Researcher: The target is a phage XkdN-like protein from Clostridium, or possibly one domain of it. Where does our 88-residue minibinder sit?

Modeller: On a site made of helices, a short stretch of strand and an acidic loop. The structures and binding effects are all computed rather than measured, and may be mistaken.

Researcher: The target sequence is: MKKLNEEQQAQLASKEEDILAKLMGEEIEAPKGKARLERLGIQLELKGLTGDELSRIRKECTRKRKIRGVWEEKLDNAEYDAGVIIAATTNFNWNNTQLLAKYELSEGKQFIIKKLLAGEKNALVESILQLSGFGEDVEVTEDDIKN

The starting binder is: SDYDFSKDESPRALGRFLLAEFLRILGLDDPKSEAYQQLRAAALRPRTVESVFYSLFAFLLYRPPDSPAVPEAMRLARRLHREWKRRQ

In silico complex, binder last:
């Protein structure tokens, strides 16, 4: 394994065959991180989520409702946050049956919604979004021209 | 695309700017609506610049995915986030 700064040595592939070689070479894994919930004395291991994973969670947390005579879809924000945390947590199953039995809950989303502090939930979601590439530096200069 | 970090890097100033821009871009003109109140909280409650950005990213993820205004708001927020990061 090279000890030099690999970012400085890396050249971005721009030709199709070079791009393909990069995408085919190594397993593409989500970024990983850790989050400590000091109040509870636990450390969670987190992974980033792909757009497909976020879309799937959104679909699971979206319900059809009849509003003023029209069927509309409405996302349950609290369930979505909880679903994001559950999908991103790699070192604990929030649907652990002993946990749910102790608190008389039917699913792990309920524990997150009811037992975590709002700030704890927000901090976890923020960390997961960072791991999911929302803070990635992707320069698109043509958008400045459109403004 | 009008925010100048060299003049004010406070989270409050950034949050006020992005609140005004998101209200305009998303067409949120009813202060009593749930979306308006959620946006205002997302923009103004965080105490750091980083948290302002990620709170607004989360707010945008809650919006219906078929709205063309959401991509515009996301592009603005991501561009300013990149600019702020470079200054750190």

Each trial alters the best binder so far, which we call the reference. Is p.Arg82Met deleterious to binding?

Modeller: Yes, it is predicted to be deleterious. Arg82, in binder helix 4, lies against Asp137 and Glu139 of the target's loop and forms a salt bridge with Asp137. Methionine is long but uncharged, so losing that attraction is a plausible cause, though the variant has no reliable modelled position on the target. Arginine stays.

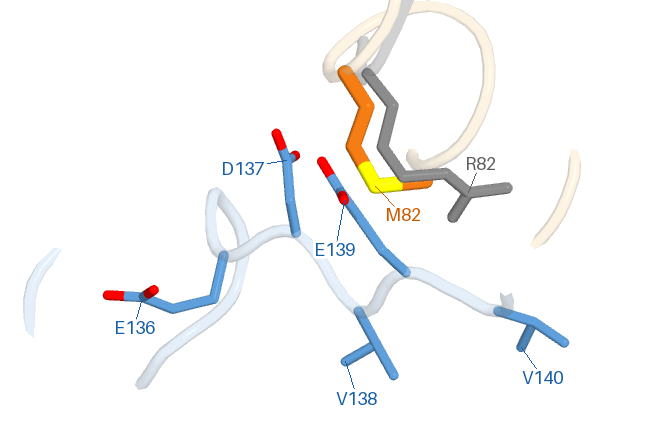
The p.Arg82Met replacement near target Asp137 and Glu139, with the old side chain gray, the new one orange and target residues blue. Throughout, dashed lines are the polar contacts of just the one model drawn; the text follows the consensus of the predictions, so the two can differ.

Researcher: Does p.Arg82Thr compromise binding relative to the reference?

Modeller: Yes, it compromises predicted binding and is dropped. Threonine is polar, but short and unable to form a salt bridge. Its contacts are also uncertain, but both trials suggest that the acidic loop prefers a long, positive side chain.

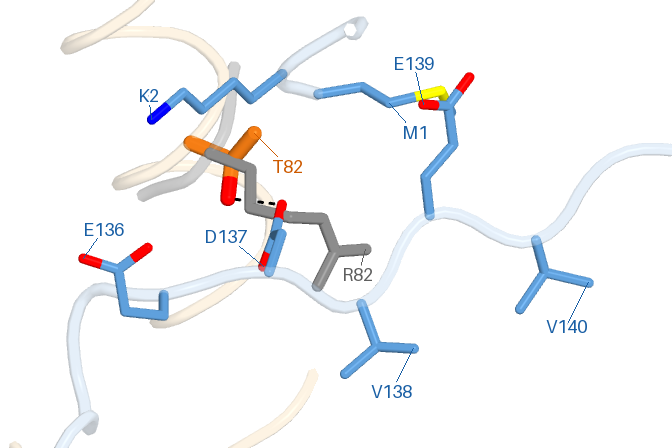
The p.Arg82Thr replacement, with target residues Glu136 to Val140.

Researcher: Rank p.Arg63Gln against the reference: which binds more strongly?

Modeller: The variant, by a large predicted margin, and it becomes the reference. In this binder loop, both arginine and glutamine hydrogen-bond to target Arg58 through their backbone, so the contacts don't explain the gain. It may come from removing a positive charge near the positive Arg58.

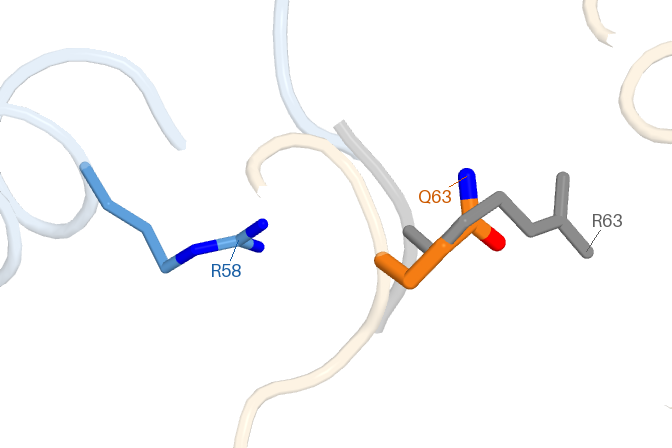
The p.Arg63Gln replacement beside target Arg58.

Researcher: Choose one label for p.Glu83Ala: beneficial, detrimental or neutral.

Modeller: Neutral in the prediction, so the reference stands. Neither glutamate nor alanine makes a lasting contact with the target from this position in binder helix 4.

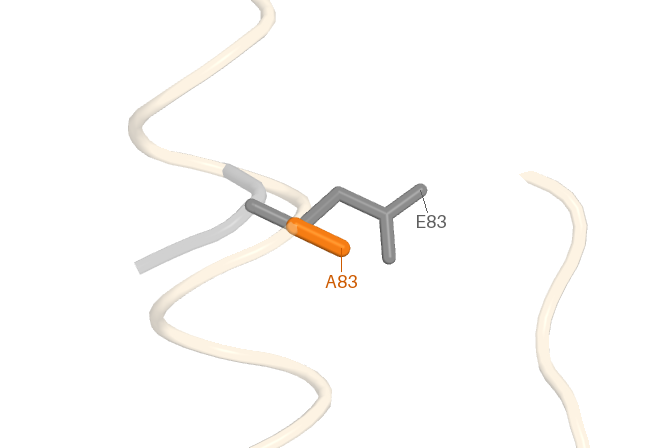
The p.Glu83Ala replacement, with no target residue near enough to draw.

Researcher: Is p.Phe57Tyr deleterious?

Modeller: No, it is predicted to be advantageous, and it is carried forward. The ring, in binder helix 3, rests against target Phe134 with or without the hydroxyl. Elsewhere, binder Arg78 loses its packing against that phenylalanine, as does binder His81 against target Gly135. These changes offer no clear reason for the improvement.

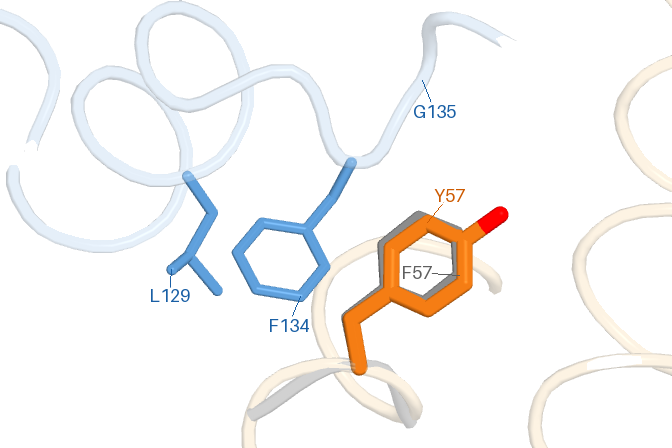
The p.Phe57Tyr replacement, with target Leu129, Phe134 and Gly135.

Researcher: Does p.Ala58Gly compromise binding?

Modeller: No, its computed binding about matches the reference, which keeps alanine. Either residue only grazes target Leu129 from binder helix 3, so the methyl group probably adds little to the interface.

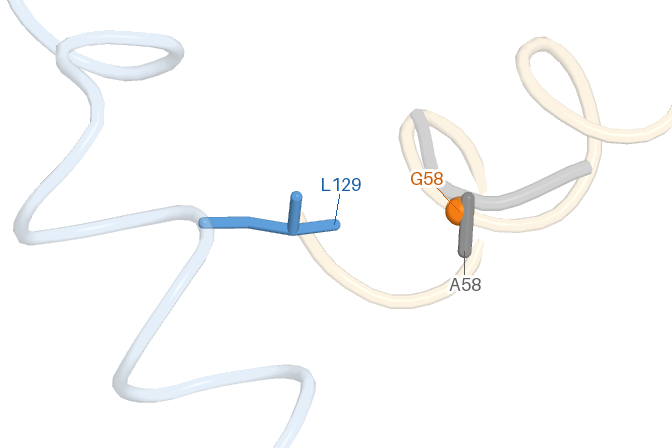
The p.Ala58Gly replacement beside target Leu129.

Researcher: Which binds more strongly, p.Met74His or the reference?

Modeller: Neither; they look equivalent in the prediction, and methionine stays. Met74, in binder helix 4, leans on target Phe134, whereas histidine hardly reaches it. That suggests close packing from this position is dispensable.

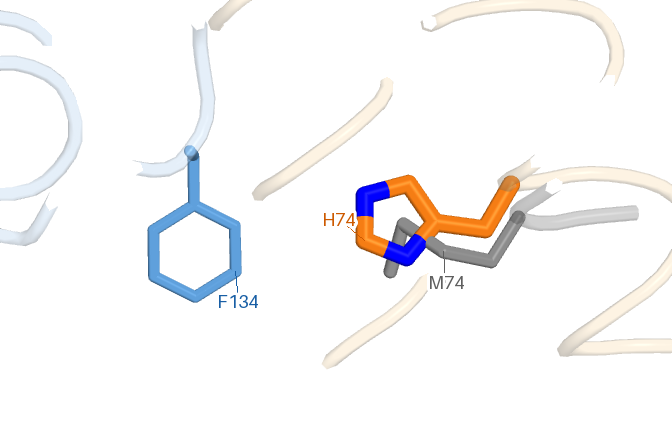
The p.Met74His replacement beside target Phe134.

Researcher: Which label fits p.Ser51Leu together with p.Pro65Glu?

Modeller: Detrimental, with a large predicted loss, and neither is kept. Ser51, in binder helix 3, hydrogen-bonds to target Glu126, which leucine merely brushes. In the binder loop, Pro65 has only slight contact with target Arg58, while glutamate packs against it and hydrogen-bonds to target Ser55. Leaving a carboxylate beside a greasy side chain could be costly, as could losing proline's rigidity, but this trial cannot separate the two.

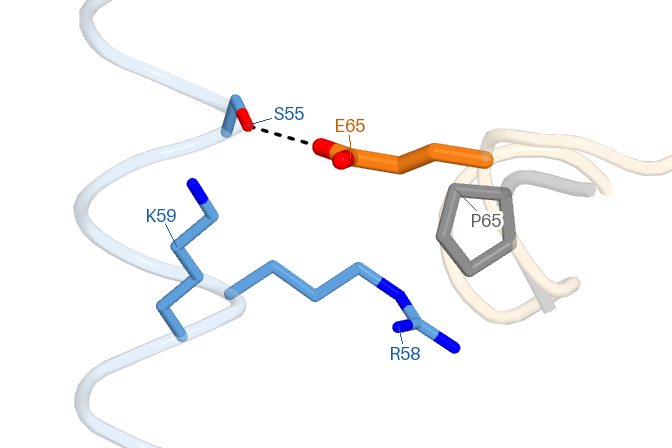
The p.Pro65Glu replacement, with target Ser55, Arg58 and Lys59.

Researcher: Is p.Lys85Leu deleterious to binding?

Modeller: Yes, deleterious as modelled, so lysine stays. From binder helix 4, Lys85 hydrogen-bonds to the backbone of target Gly135. Leucine's side chain has no donor and only skims that glycine, so it seems to give up a contact without supplying another.

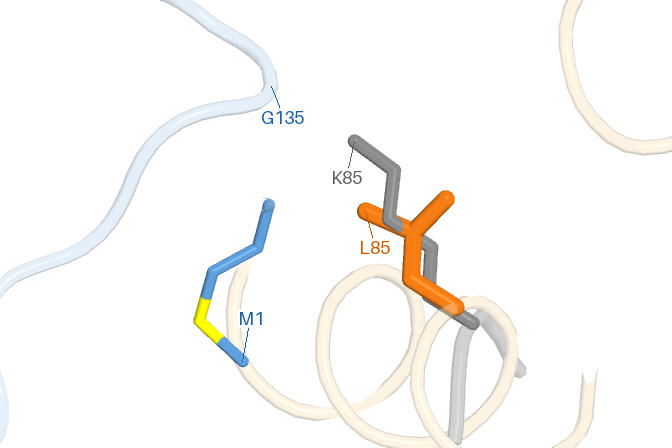
The p.Lys85Leu replacement, with target Met1 and Gly135.

Researcher: Does p.Glu50Lys combined with p.Arg78Gln compromise binding?

Modeller: No, it's a predicted improvement, and both enter the reference. Glu50, in binder helix 3, has no stable partner on the target, whereas lysine hydrogen-bonds to target Gln130. In binder helix 4, Arg78 only brushes the target's loop, while glutamine hydrogen-bonds to the backbone of Phe134 there. Either new bond could help, so neither replacement gets the credit alone.

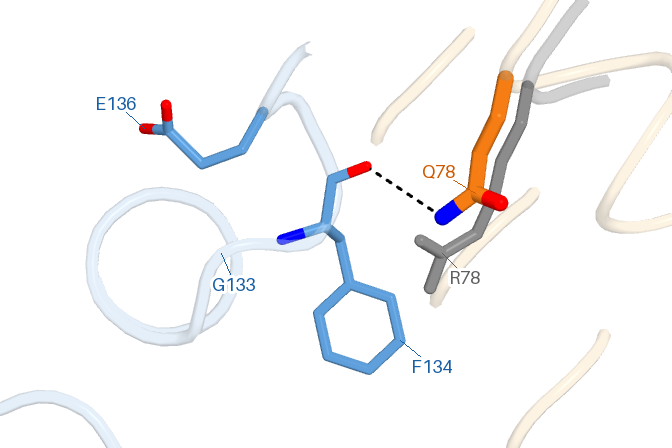
The p.Arg78Gln replacement, with target Gly133, Phe134 and Glu136.

Researcher: How does p.Ser51Arg rank against the reference?

Modeller: The reference is predicted to bind more strongly, and it stands. Serine's hydrogen bond to target Glu126 becomes a salt bridge, but other contacts shift too. Binder Gln78 moves its hydrogen bond from the backbone of target Phe134 to that of Gly135, binder Tyr54 bonds to the Phe134 backbone, and binder His81 settles against Gly135. Perhaps a bulky residue disturbs the fit, which would also agree with the trial containing leucine here. A new salt bridge does not guarantee a better design.

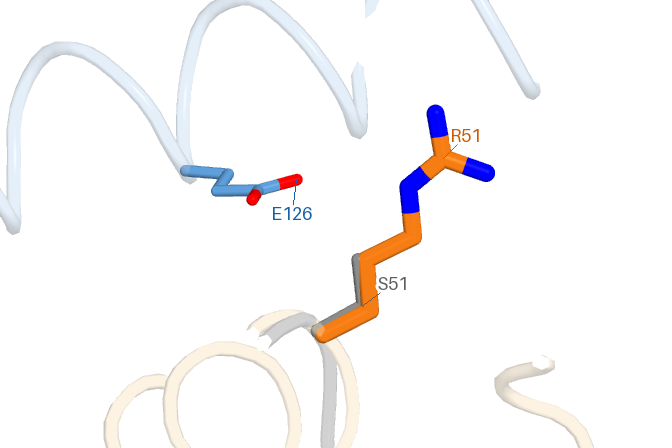
The p.Ser51Arg replacement beside target Glu126.

Researcher: Choose a label for p.Tyr62Glu with p.Arg82Tyr.

Modeller: Strongly detrimental in the prediction, and both are dropped. Tyr62, in binder helix 3, nestles among target Leu75, Asn77, Tyr80 and Asp81, and hydrogen-bonds to Asp81. Glutamate keeps much of the packing and the backbone bond to target Arg58, but puts a negative charge beside the negative Asp81. At binder position 82, arginine packs against target Asp137 and Glu139, and tyrosine against Asp137 alone.

Among other shifts, hydrogen bonds disappear between binder Leu61 and target Arg58, and between binder Gln78 and target Phe134. Charge repulsion probably contributes, but either replacement could account for part of the loss.

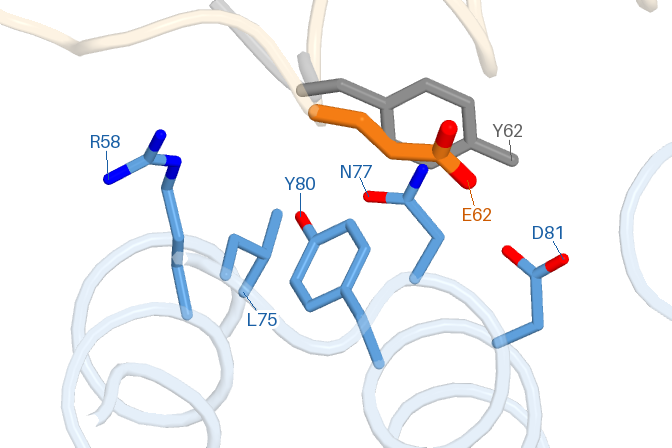
The p.Tyr62Glu replacement, with target Arg58, Leu75, Asn77, Tyr80 and Asp81.

Researcher: Is p.Lys85Tyr deleterious?

Modeller: No, it is predicted to be neutral, and lysine stays. The hydrogen bond to the backbone of target Gly135 is lost, but tyrosine lies against target Glu136. That packing may provide the compensation that leucine lacks.

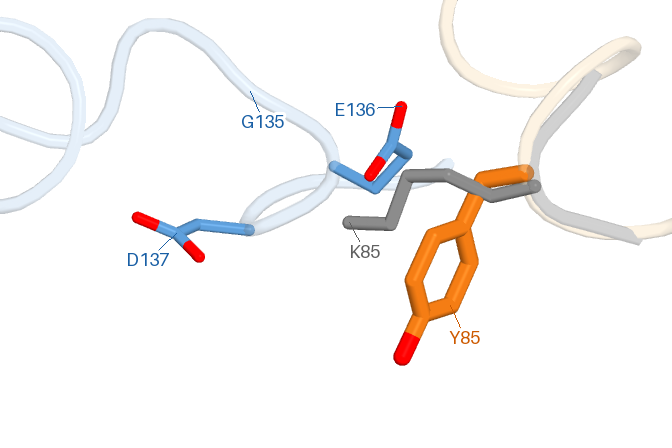
The p.Lys85Tyr replacement, with target Gly135, Glu136 and Asp137.

Researcher: Do p.Val52Ala and p.Val70Thr together compromise binding?

Modeller: No, modelled binding is about level with the reference, which keeps both valines. These positions, in binder helices 3 and 4 respectively, have no persistent contact with the target before or after.

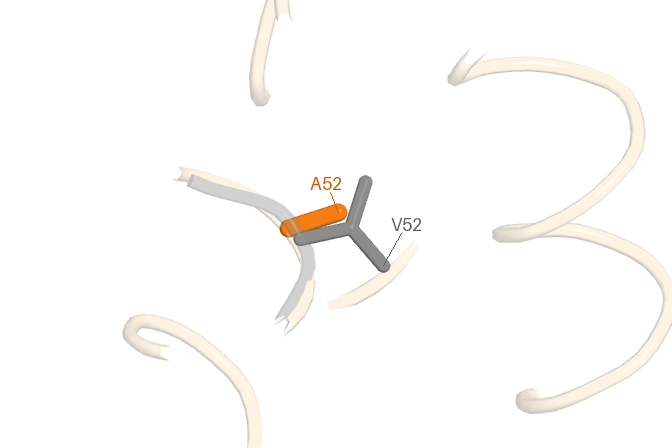
The p.Val52Ala replacement, with no target residue close enough to show.

Researcher: Rank p.Gln63Asp against the reference.

Modeller: The reference is expected to bind far more strongly, so glutamine stays. Its backbone hydrogen-bonds to target Arg58, whereas the aspartate variant cannot be placed reliably, leaving the cause open. If avoiding repulsion from Arg58 were all that mattered, a negative residue should do well. Instead, neutral glutamine beats both arginine and aspartate, so side-chain shape or loop conformation may matter too.

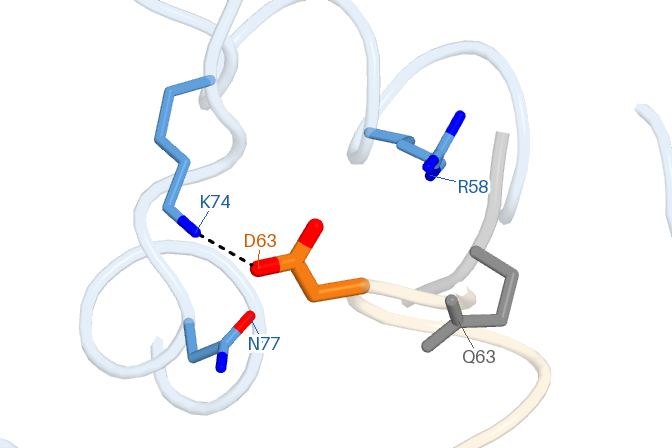
The p.Gln63Asp replacement, with target Arg58, Lys74 and Asn77.

Researcher: Is p.Gln38Glu beneficial, detrimental or neutral?

Modeller: Neutral as computed, and it is not adopted. From binder helix 2, either residue hydrogen-bonds to target Asn77. They are similar in size and both can accept a hydrogen bond, which probably explains the tolerance.

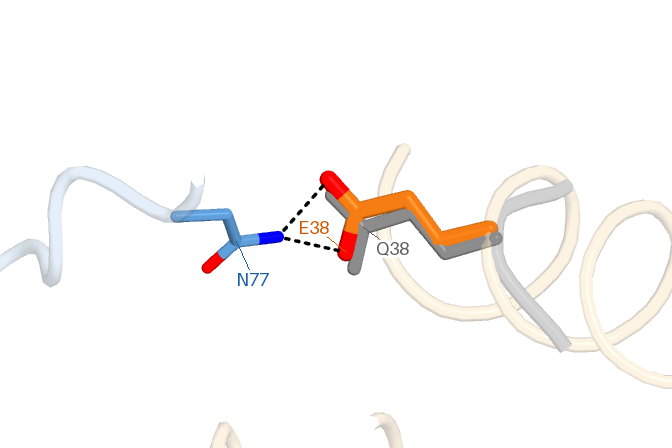
The p.Gln38Glu replacement beside target Asn77.

Researcher: Is p.Tyr62Arg deleterious to binding?

Modeller: Yes, it is predicted to be deleterious, and tyrosine stays. Arginine still packs against target Leu75, Asn77 and Tyr80, and forms a salt bridge with Asp81, but the backbone hydrogen bond to target Arg58 is gone. Complementary charge apparently cannot make up for the fit of a ring tipped with a hydroxyl.

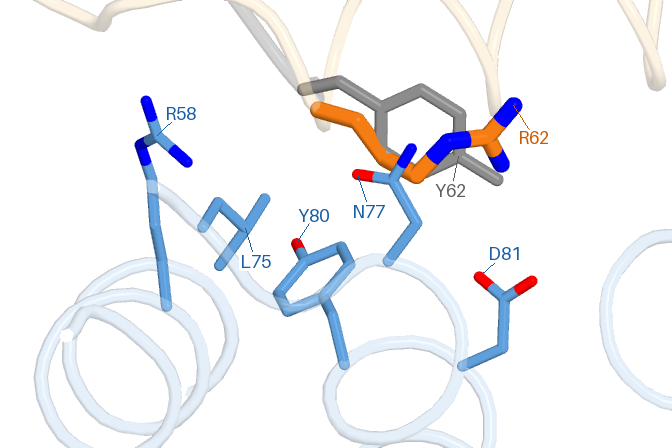
The p.Tyr62Arg replacement, with target Arg58, Leu75, Asn77, Tyr80 and Asp81.

Researcher: Which design ranks best overall?

Modeller: The one carrying p.Glu50Lys, p.Phe57Tyr, p.Arg63Gln and p.Arg78Gln. Its predicted binding is far better than the starting binder's, and its interface is modelled with confidence.

Its sequence is: SDYDFSKDESPRALGRFLLAEFLRILGLDDPKSEAYQQLRAAALRPRTVKSVFYSLYAFLLYQPPDSPAVPEAMRLAQRLHREWKRRQ

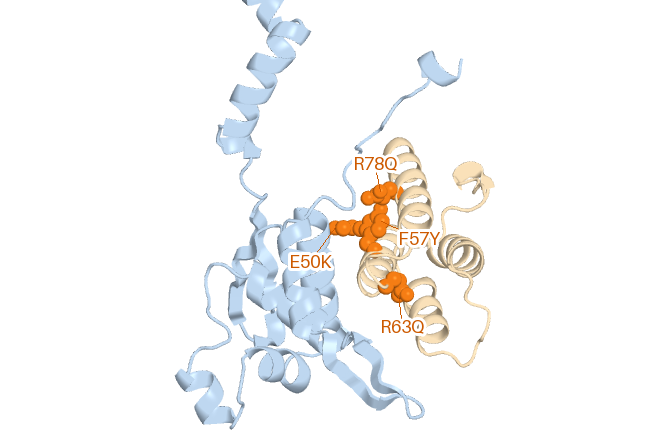
The whole final complex, with the target pale blue, the binder pale orange and the side chains that differ from the start as orange spheres.

Researcher: What does this target want from a binder?

Modeller: The predictions favor an aromatic and hydrophobic centre on binder helix 3. Tyrosine at 62 fits the target patch from Leu75 to Asp81, and tyrosine at 57 does better than phenylalanine against target Phe134. Binder Tyr54 and Leu61 pack around target Leu129, and in helix 2 binder Glu34 pairs with target Lys74, though no trial tests those three.

Around that centre, they favor well-fitted polar residues: a small serine at binder position 51 for target Glu126, neutral glutamine at 63 beside target Arg58, and, taken as a pair, lysine at 50 and glutamine at 78 for target Gln130 and the Phe134 backbone. Facing the acidic loop, they prefer arginine at binder position 82 and lysine or tyrosine at 85. Binder positions 38, 52, 58, 70, 74 and 83 tolerate the replacements tried, without gain.

They argue against arginine or aspartate at 63, methionine or threonine at 82, and leucine at 85. They also disfavor arginine at 51 or 62, even though it forms a salt bridge in both places: there, fit appears to count for more than opposite charge.